Scientist: The target is an ArsR family transcriptional regulator from Limnoglobus roseus: MADNKPTPTDDRRLSEQLGAVAEPTRLRIIRLLTSGPRSVGQIADGVKVEMVNASHHLRLLTRAGVLTDTKKGRHVEYRFADGVFEPATGGPHLGTLHLDSCRLTIEG

The starting design is a 78-residue minibinder: DEDDYNAMLQFYIERDEDGDVEVEVRAFDKDGNEEDFDIDVEIDDDDRTVTITVGDLTFEFDLNGFRSFKAAKVFLNQ

Modelled complex:
């Protein structure tokens, strides 16, 4: 854990990332995705919103670099971007999101 | 119901060149009234971190990764 740090000038990026993740519906989406990738329809059903609303939230999370999408046949599947989600190995939490200069630990 | 809380938070964290840290967390209810929500703030100058705990979320900020930070409209307690 030596001196590999983001530059001090990424203040706006951090604010954008937190704004994207710290929203009630988007936190529910994040919790759902901790157990694996999901299609838009599965996410909409899991968080009890319409597909258009789920797509909007997923776009915001993807623009913030939290999620990425993969085409699986005719469907799009969402998952955490590489290096973002660290699953819990013990204790009471689901895992940790690694943002630029912030770690967000989510209790389960 | 533990999900009845609704908080909109504004985080302000600033670190100057000398390493002094200023942290301000303001919390507002659904109606926009500033309230004293149960928010724990811990500043660790030796580890260069600020830890903010609210509800089931813990935010740990690396003070070496930014100079100043302001986030508005962080909605918690879904």
């Amino acid at each position: 854990m030596a001196d590999n740090k983001p530059t001090p000038t990424d203040d706006r990026r951090l604010s954008e990332q937190l704004g994207a993740v710290a929203e009630p519906t988007r936190l529910r989406i994040i919790r759902l995705l901790t157990s694996g990738p999901r299609s838009v329809g599965q996410i909409a059903d899991g968080v009890k919103v319409e597909m258009v609303n789920a797509s909007h939230h997923l776009r915001l999370l993807t623009r913030a670099g939290v999620l990425t999408d993969t085409k699986k046949g005719r469907h799009v599947e969402y998952r955490f971007a590489d290096g973002v989600f660290e699953p819990a190995t013990g204790g009471p939490h689901l895992g940790t999101l690694h943002l630029d200069s912030c770690r967000l630990t989510i209790e389960g | 119901d533990e999900d009845d809380y609704n908080a909109m938070l504004q985080f302000y964290i600033e670190r100057d060149e000398d390493g002094d840290v200023e942290v301000e967390v303001r919390a507002f209810d659904k109606d926009g009234n500033e309230e004293d929500f149960d928010i724990d703030v811990e500043i660790d100058d030796d580890d260069r971190t600020v830890t903010i705990t609210v509800g089931d979320l813990t935010f740990e900020f690396d003070l070496n990764g930014f100079r100043s930070f302001k986030a508005a409209k962080v909605f918690l307690n879904q």

Where do they meet?

Colleague: Binder strand 5 pairs with the target's Ser101 to Glu107 stretch, and hydrophobic binder side chains cover target Leu14, Leu18, Leu27, Leu104 and Ile106. All structures and binding changes here are computed, with none confirmed by measurement.

Scientist: Binder loop residue Asp56 forms a salt bridge with target Arg31 and a backbone hydrogen bond with target Glu107. Is Asp56Gly affinity-enhancing, affinity-reducing or neutral?

Colleague: Neutral, as predicted, so Asp56 stays. Glycine loses the salt bridge but keeps the backbone bond, which may suffice in this design.

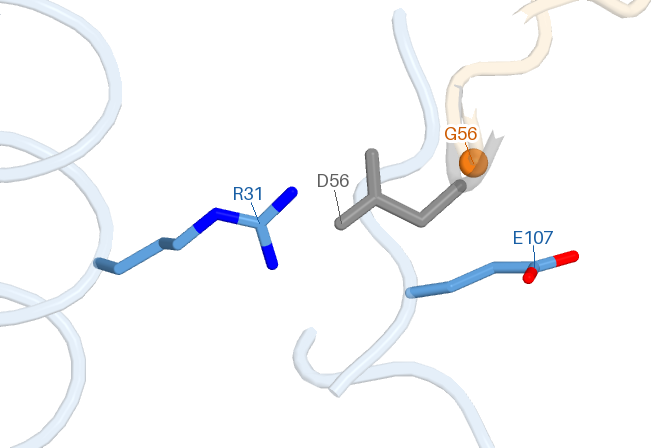
Asp56Gly by target Arg31 and Glu107, with the old side chain gray, the new residue orange and target residues blue. Here and below, any dashes link polar atoms that lie close in one sampled model; the text goes by what most predictions agree on, which may be fewer bonds.

Scientist: Binder Ala71, on strand 6, grazes target Ser15. Does Ala71Glu raise binding?

Colleague: It is predicted to, and becomes the running best. Glutamate still only grazes Ser15, and although binder Asp62 now rests against target Ser101, the contacts don't clearly explain the gain.

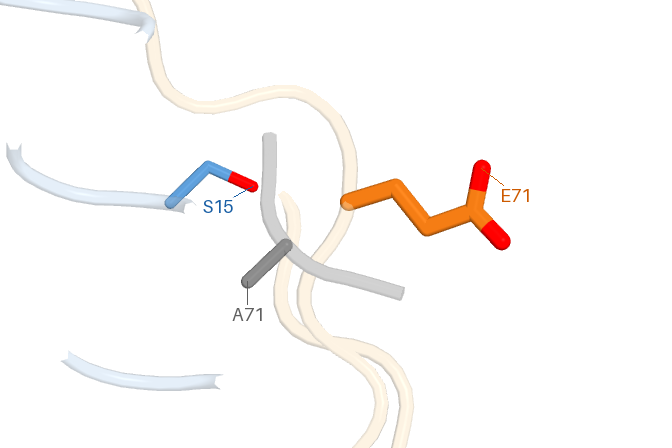
Ala71Glu beside target Ser15.

Scientist: Binder Leu57, on strand 5, nestles against target Leu27, Leu104 and Ile106. Which binds more strongly, Leu57Gln or the running best?

Colleague: The running best, by prediction. Glutamine keeps Leu104 and hydrogen-bonds to the target's Thr105 backbone, but leaves Leu27 and Ile106, while binder Asp56 loses its bonds. A polar amide probably suits this greasy patch poorly.

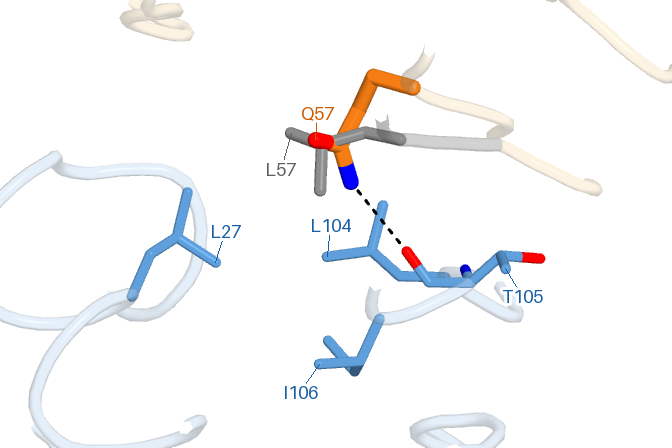
Leu57Gln among target Leu27, Leu104, Thr105 and Ile106.

Scientist: Binder loop residue Asn64 just brushes target Pro6. How would you classify Asn64Asp?

Colleague: Predicted neutral, and not kept. Aspartate is equally peripheral, with no evident partner for its charge.

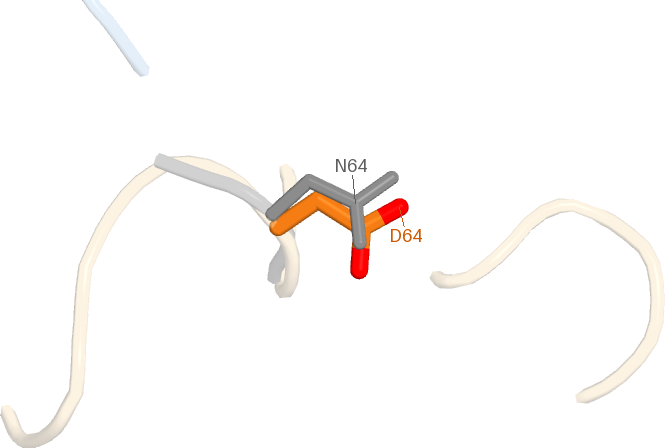
Asn64Asp, with no target residue close enough to draw.

Scientist: Binder loop residue Glu2 has no stable target contact. Does Glu2Asp raise binding?

Colleague: It doesn't; computed binding is flat, so Glu2 stays. The shorter acid finds no lasting contact either.

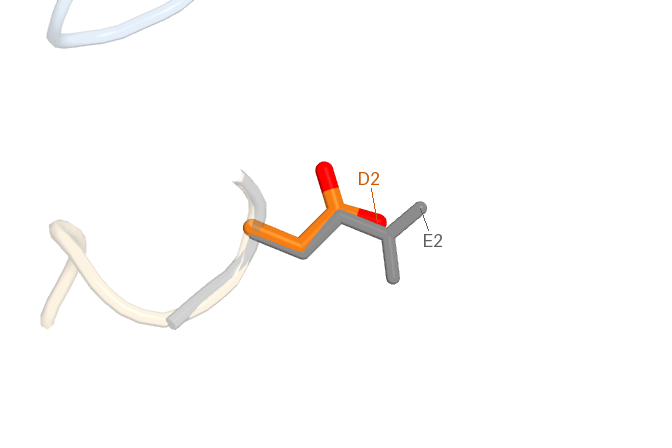
Glu2Asp, with no target residue in drawing range.

Scientist: Binder Gly65, in a loop, hydrogen-bonds through its backbone to target Ser101. How does Gly65Lys rank against the running best?

Colleague: They look equivalent in the model, and glycine stays. Lysine leans on Ser101 instead of bonding to it, perhaps an even trade.

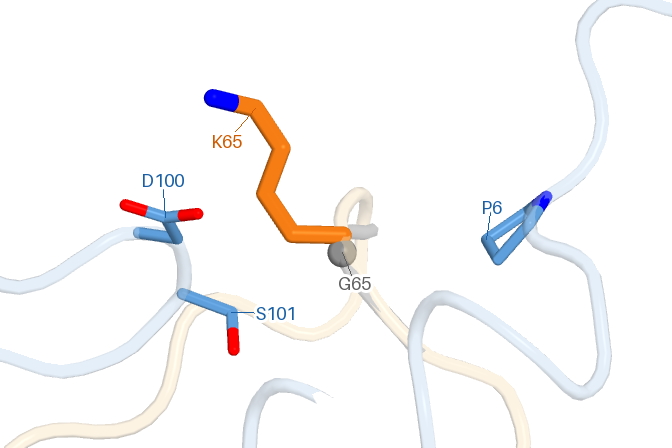
Gly65Lys near target Pro6, Asp100 and Ser101.

Scientist: Binder Val74, on strand 6, sits against target Ala22. Does Val74Ile enhance affinity, reduce it or leave it alone?

Colleague: Predicted affinity is about the same, so valine remains. Isoleucine meets the same alanine, and its extra carbon apparently adds little.

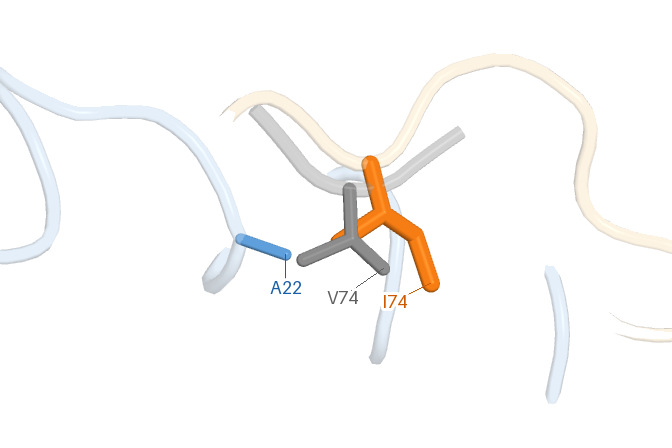
Val74Ile beside target Ala22.

Scientist: Binder loop residue Phe66 rests on target Leu14. Does Phe66Ile improve binding?

Colleague: No, modelled binding is level, and it isn't kept. Isoleucine touches target Ser101 instead, while binder Phe69 and Glu71 gain contacts with target Asp11 and Ser15 respectively, possibly compensating.

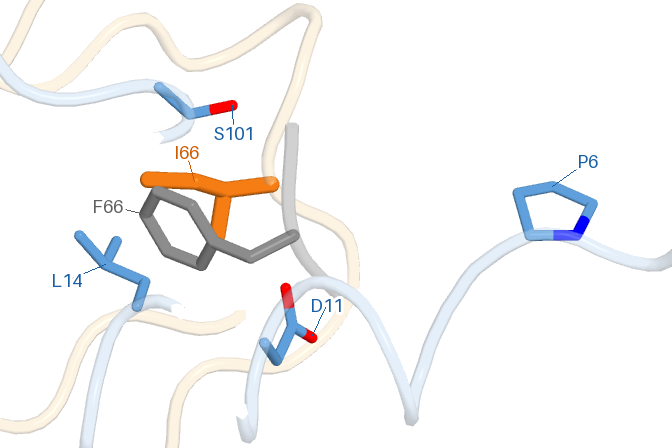
Phe66Ile among target Pro6, Asp11, Leu14 and Ser101.

Scientist: Binder Lys70, on strand 6, makes no consistent target contact. Which is stronger, Lys70Phe or the running best?

Colleague: The variant is predicted stronger and is carried forward. The ring lies against target Asp11, Leu14, Ser15 and Leu18, probably covering the helix's hydrophobic face as lysine could not. Binder Phe69 gives up Leu14 and Ser15, and binder residues 66 to 68 engage target Asp10.

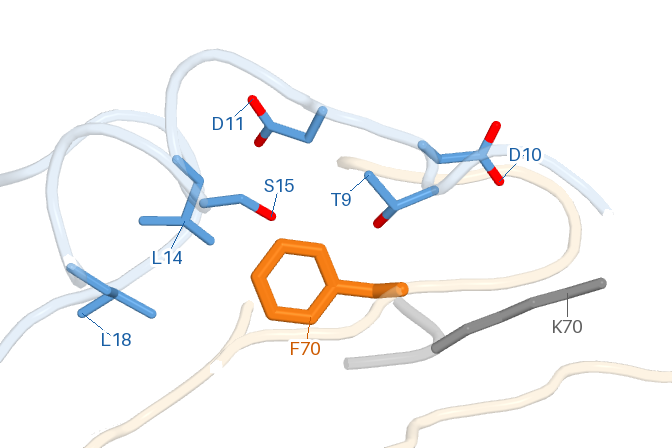
Lys70Phe near target Asp11, Leu14, Ser15 and Leu18, with the old binder laid onto the new pose.

Scientist: Binder Glu2 now skims target Glu23. How is Glu2Asp classified in this trial?

Colleague: Affinity-reducing in the prediction, so it is dropped. Aspartate holds no steady contact, and binder Phe66 and Ser68 lose target Asp10. Why those distant contacts change is unclear.

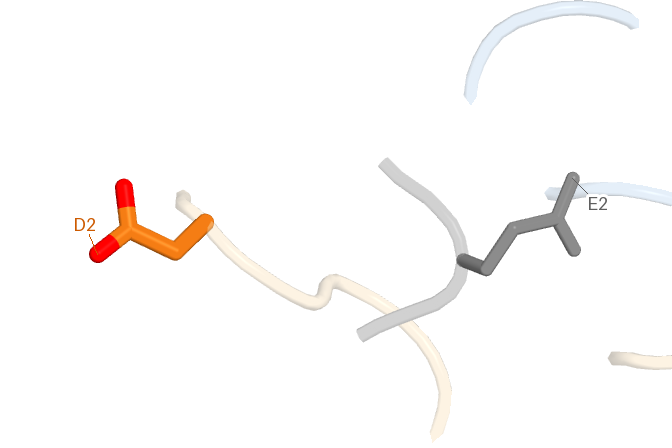
Glu2Asp, with the old binder laid onto the new pose and no target residue near enough to draw.

Scientist: Binder Asp56 still engages target Arg31 and Glu107. Does Asp56Gly raise binding on this background?

Colleague: It doesn't; it lowers predicted binding, and Asp56 stays. Glycine again keeps only the backbone bond, but now binder Arg67 and Ser68 also lose their bonds to target Asp10. The aspartate's value seems to depend on context.

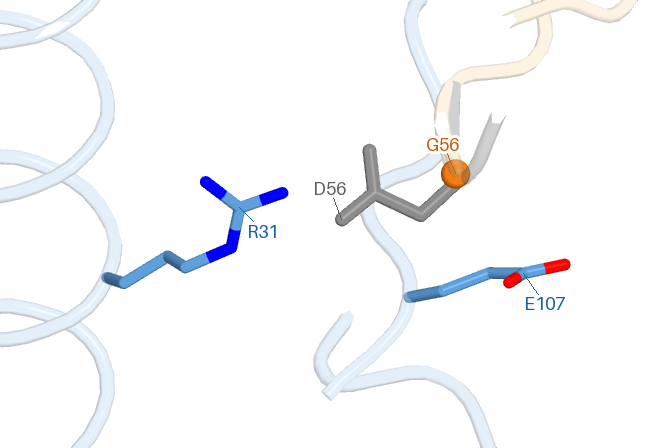
Asp56Gly beside target Arg31 and Glu107.

Scientist: Binder Asp1, at the chain's tip, hydrogen-bonds to target Asn53, and binder Phe75, on strand 6, pairs backbones with target Ala22. How does Asp1Gln+Phe75Leu rank?

Colleague: The running best is predicted to bind far more strongly. Gln1 merely brushes target His56, while Leu75 keeps the backbone bond and meets target Glu23 and Pro24. The binder shifts, and its Asp56 loses Arg31 and Glu107. That shift may explain the drop, but neither mutation can be blamed alone.

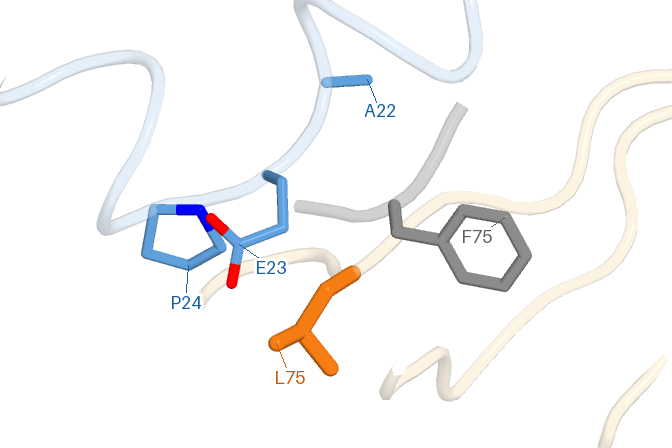
Phe75Leu near target Ala22, Glu23 and Pro24.

Scientist: Binder Glu2 skims target Glu23, and binder loop residue Gly55 has no stable contact. What class does Glu2Asp+Gly55Gln fall in?

Colleague: Predicted affinity-enhancing, and both join the running best. Asp2 forms a salt bridge with target Arg26, though it also presses against like-charged Glu23. Binder Ala72 and Phe75 gain contacts with target Ser15 and Glu23 respectively. Since Glu2Asp alone fares worse on this background, Gln55 probably matters, alone or in combination, yet it has no steady contact to show how.

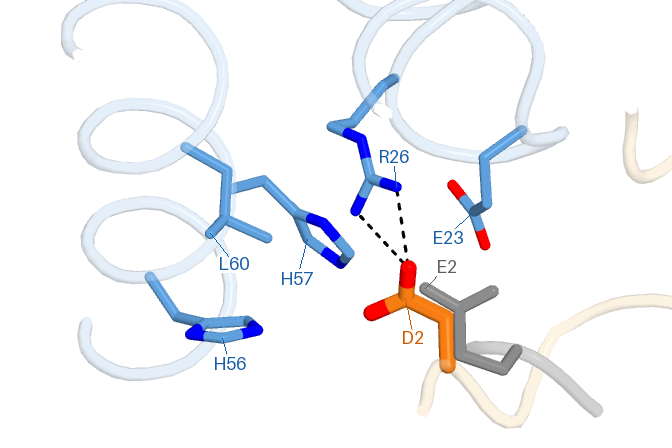
Glu2Asp among target Glu23, Arg26, His56, His57 and Leu60.

Scientist: Binder Phe59, on strand 5, fits against target Leu18, Cys102 and Leu104. Does Phe59His raise binding?

Colleague: No, predicted binding falls sharply, and it is discarded. The variant cannot be placed reliably, so its contacts are unknown. A smaller, more polar ring presumably serves this hydrophobic patch badly.

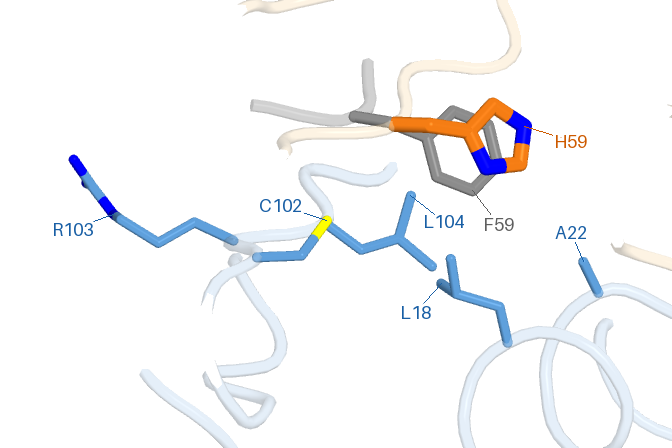
Phe59His laid onto the earlier design's pose, near target Leu18, Cys102 and Leu104.

Scientist: Binder Leu76, on strand 6, lightly touches target Pro24 and Leu27. Which binds better, Leu76Ile or the running best?

Colleague: The running best, as modelled. Isoleucine grazes only Pro24, and binder Asp4 loses its hydrogen bond to target Thr25. Branching nearer the backbone may fit less well here.

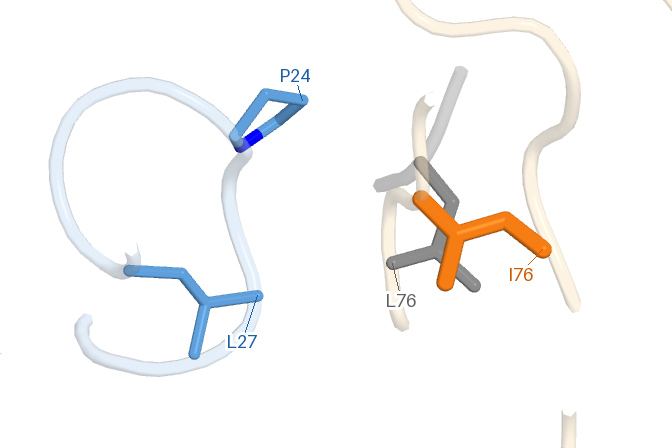
Leu76Ile beside target Pro24 and Leu27.

Scientist: In the binder's loops, Asp4 touches target Pro24, Thr25 and Arg28, and Arg67 bonds through its backbone to target Asp10. How do you classify Asp4Glu+Arg67Gln?

Colleague: Affinity-reducing by computation, so neither is kept. Glu4 retains only the salt bridge to Arg28, and Gln67 trades Asp10 for target Pro6, while binder Phe66 and Ser68 also release Asp10. Either mutation could be responsible.

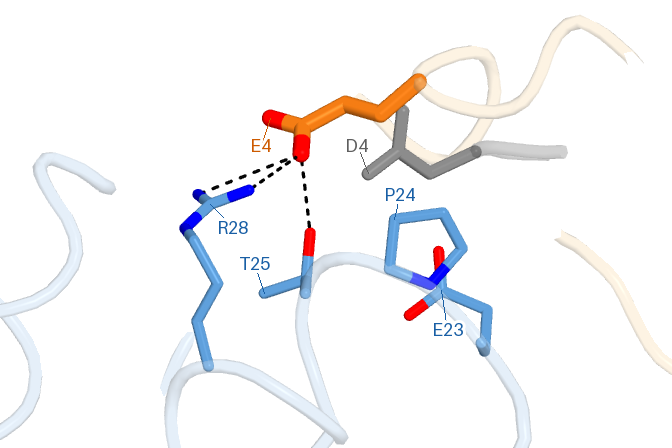
Asp4Glu near target Glu23, Pro24, Thr25 and Arg28.

Scientist: Binder loop residue Asn77 scarcely reaches target Pro24. Does Asn77Tyr strengthen binding?

Colleague: It doesn't; predicted binding is far weaker, so asparagine stays. No trustworthy arrangement of the complex emerges. The bulky ring may not fit, but there are no contacts to confirm that.

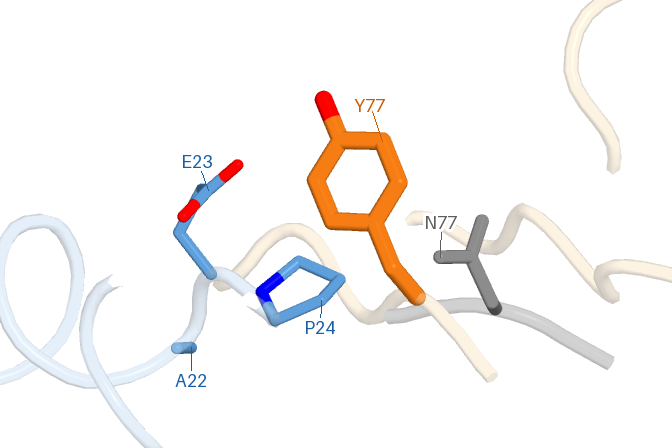
Asn77Tyr near target Ala22, Glu23 and Pro24.

Scientist: Which design is best overall?

Colleague: The one carrying Glu2Asp+Gly55Gln+Lys70Phe+Ala71Glu, predicted to bind far better than the start, with a confidently modelled interface: DDDDYNAMLQFYIERDEDGDVEVEVRAFDKDGNEEDFDIDVEIDDDDRTVTITVQDLTFEFDLNGFRSFFEAKVFLNQ

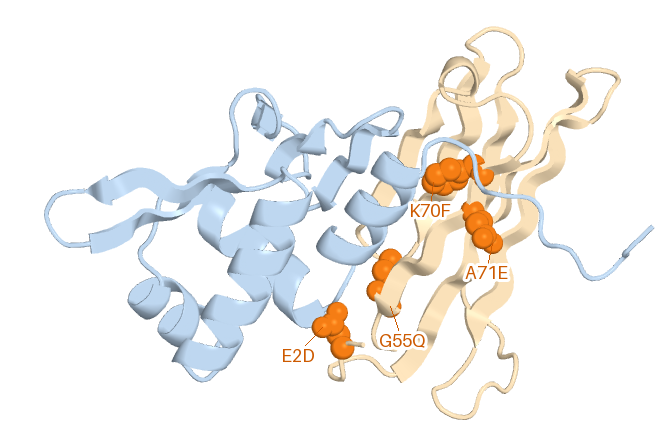
The final complex, with the target pale blue, the binder pale orange and side chains that differ from the start as orange spheres.

Scientist: What does this target want from a binder?

Colleague: The predictions favor a strand paired along target Ser101 to Glu107, with hydrophobic binder Leu57, Phe59 and Phe61 covering the neighboring leucines. They also favor an aromatic ring at binder position 70 against target Leu14 and Leu18, with the preceding loop's backbone holding target Asp10.

Around that core, binder Asp4 and Asp56 meet target Arg28 and Arg31. Binder Asp2 meets target Arg26 but is favored only alongside Gln55, and binder Glu71 helps for unclear reasons. Binder positions 64, 65, 66 and 74 tolerate the substitutions tried.

In the binder, the predictions argue against polar replacements at 57 and 59, isoleucine at 76, tyrosine at 77, and the pairs Asp1Gln+Phe75Leu and Asp4Glu+Arg67Gln. They also suggest rechecking neutral mutations whenever the design changes, since Asp56Gly and Glu2Asp on its own each become costly once Phe70 is present.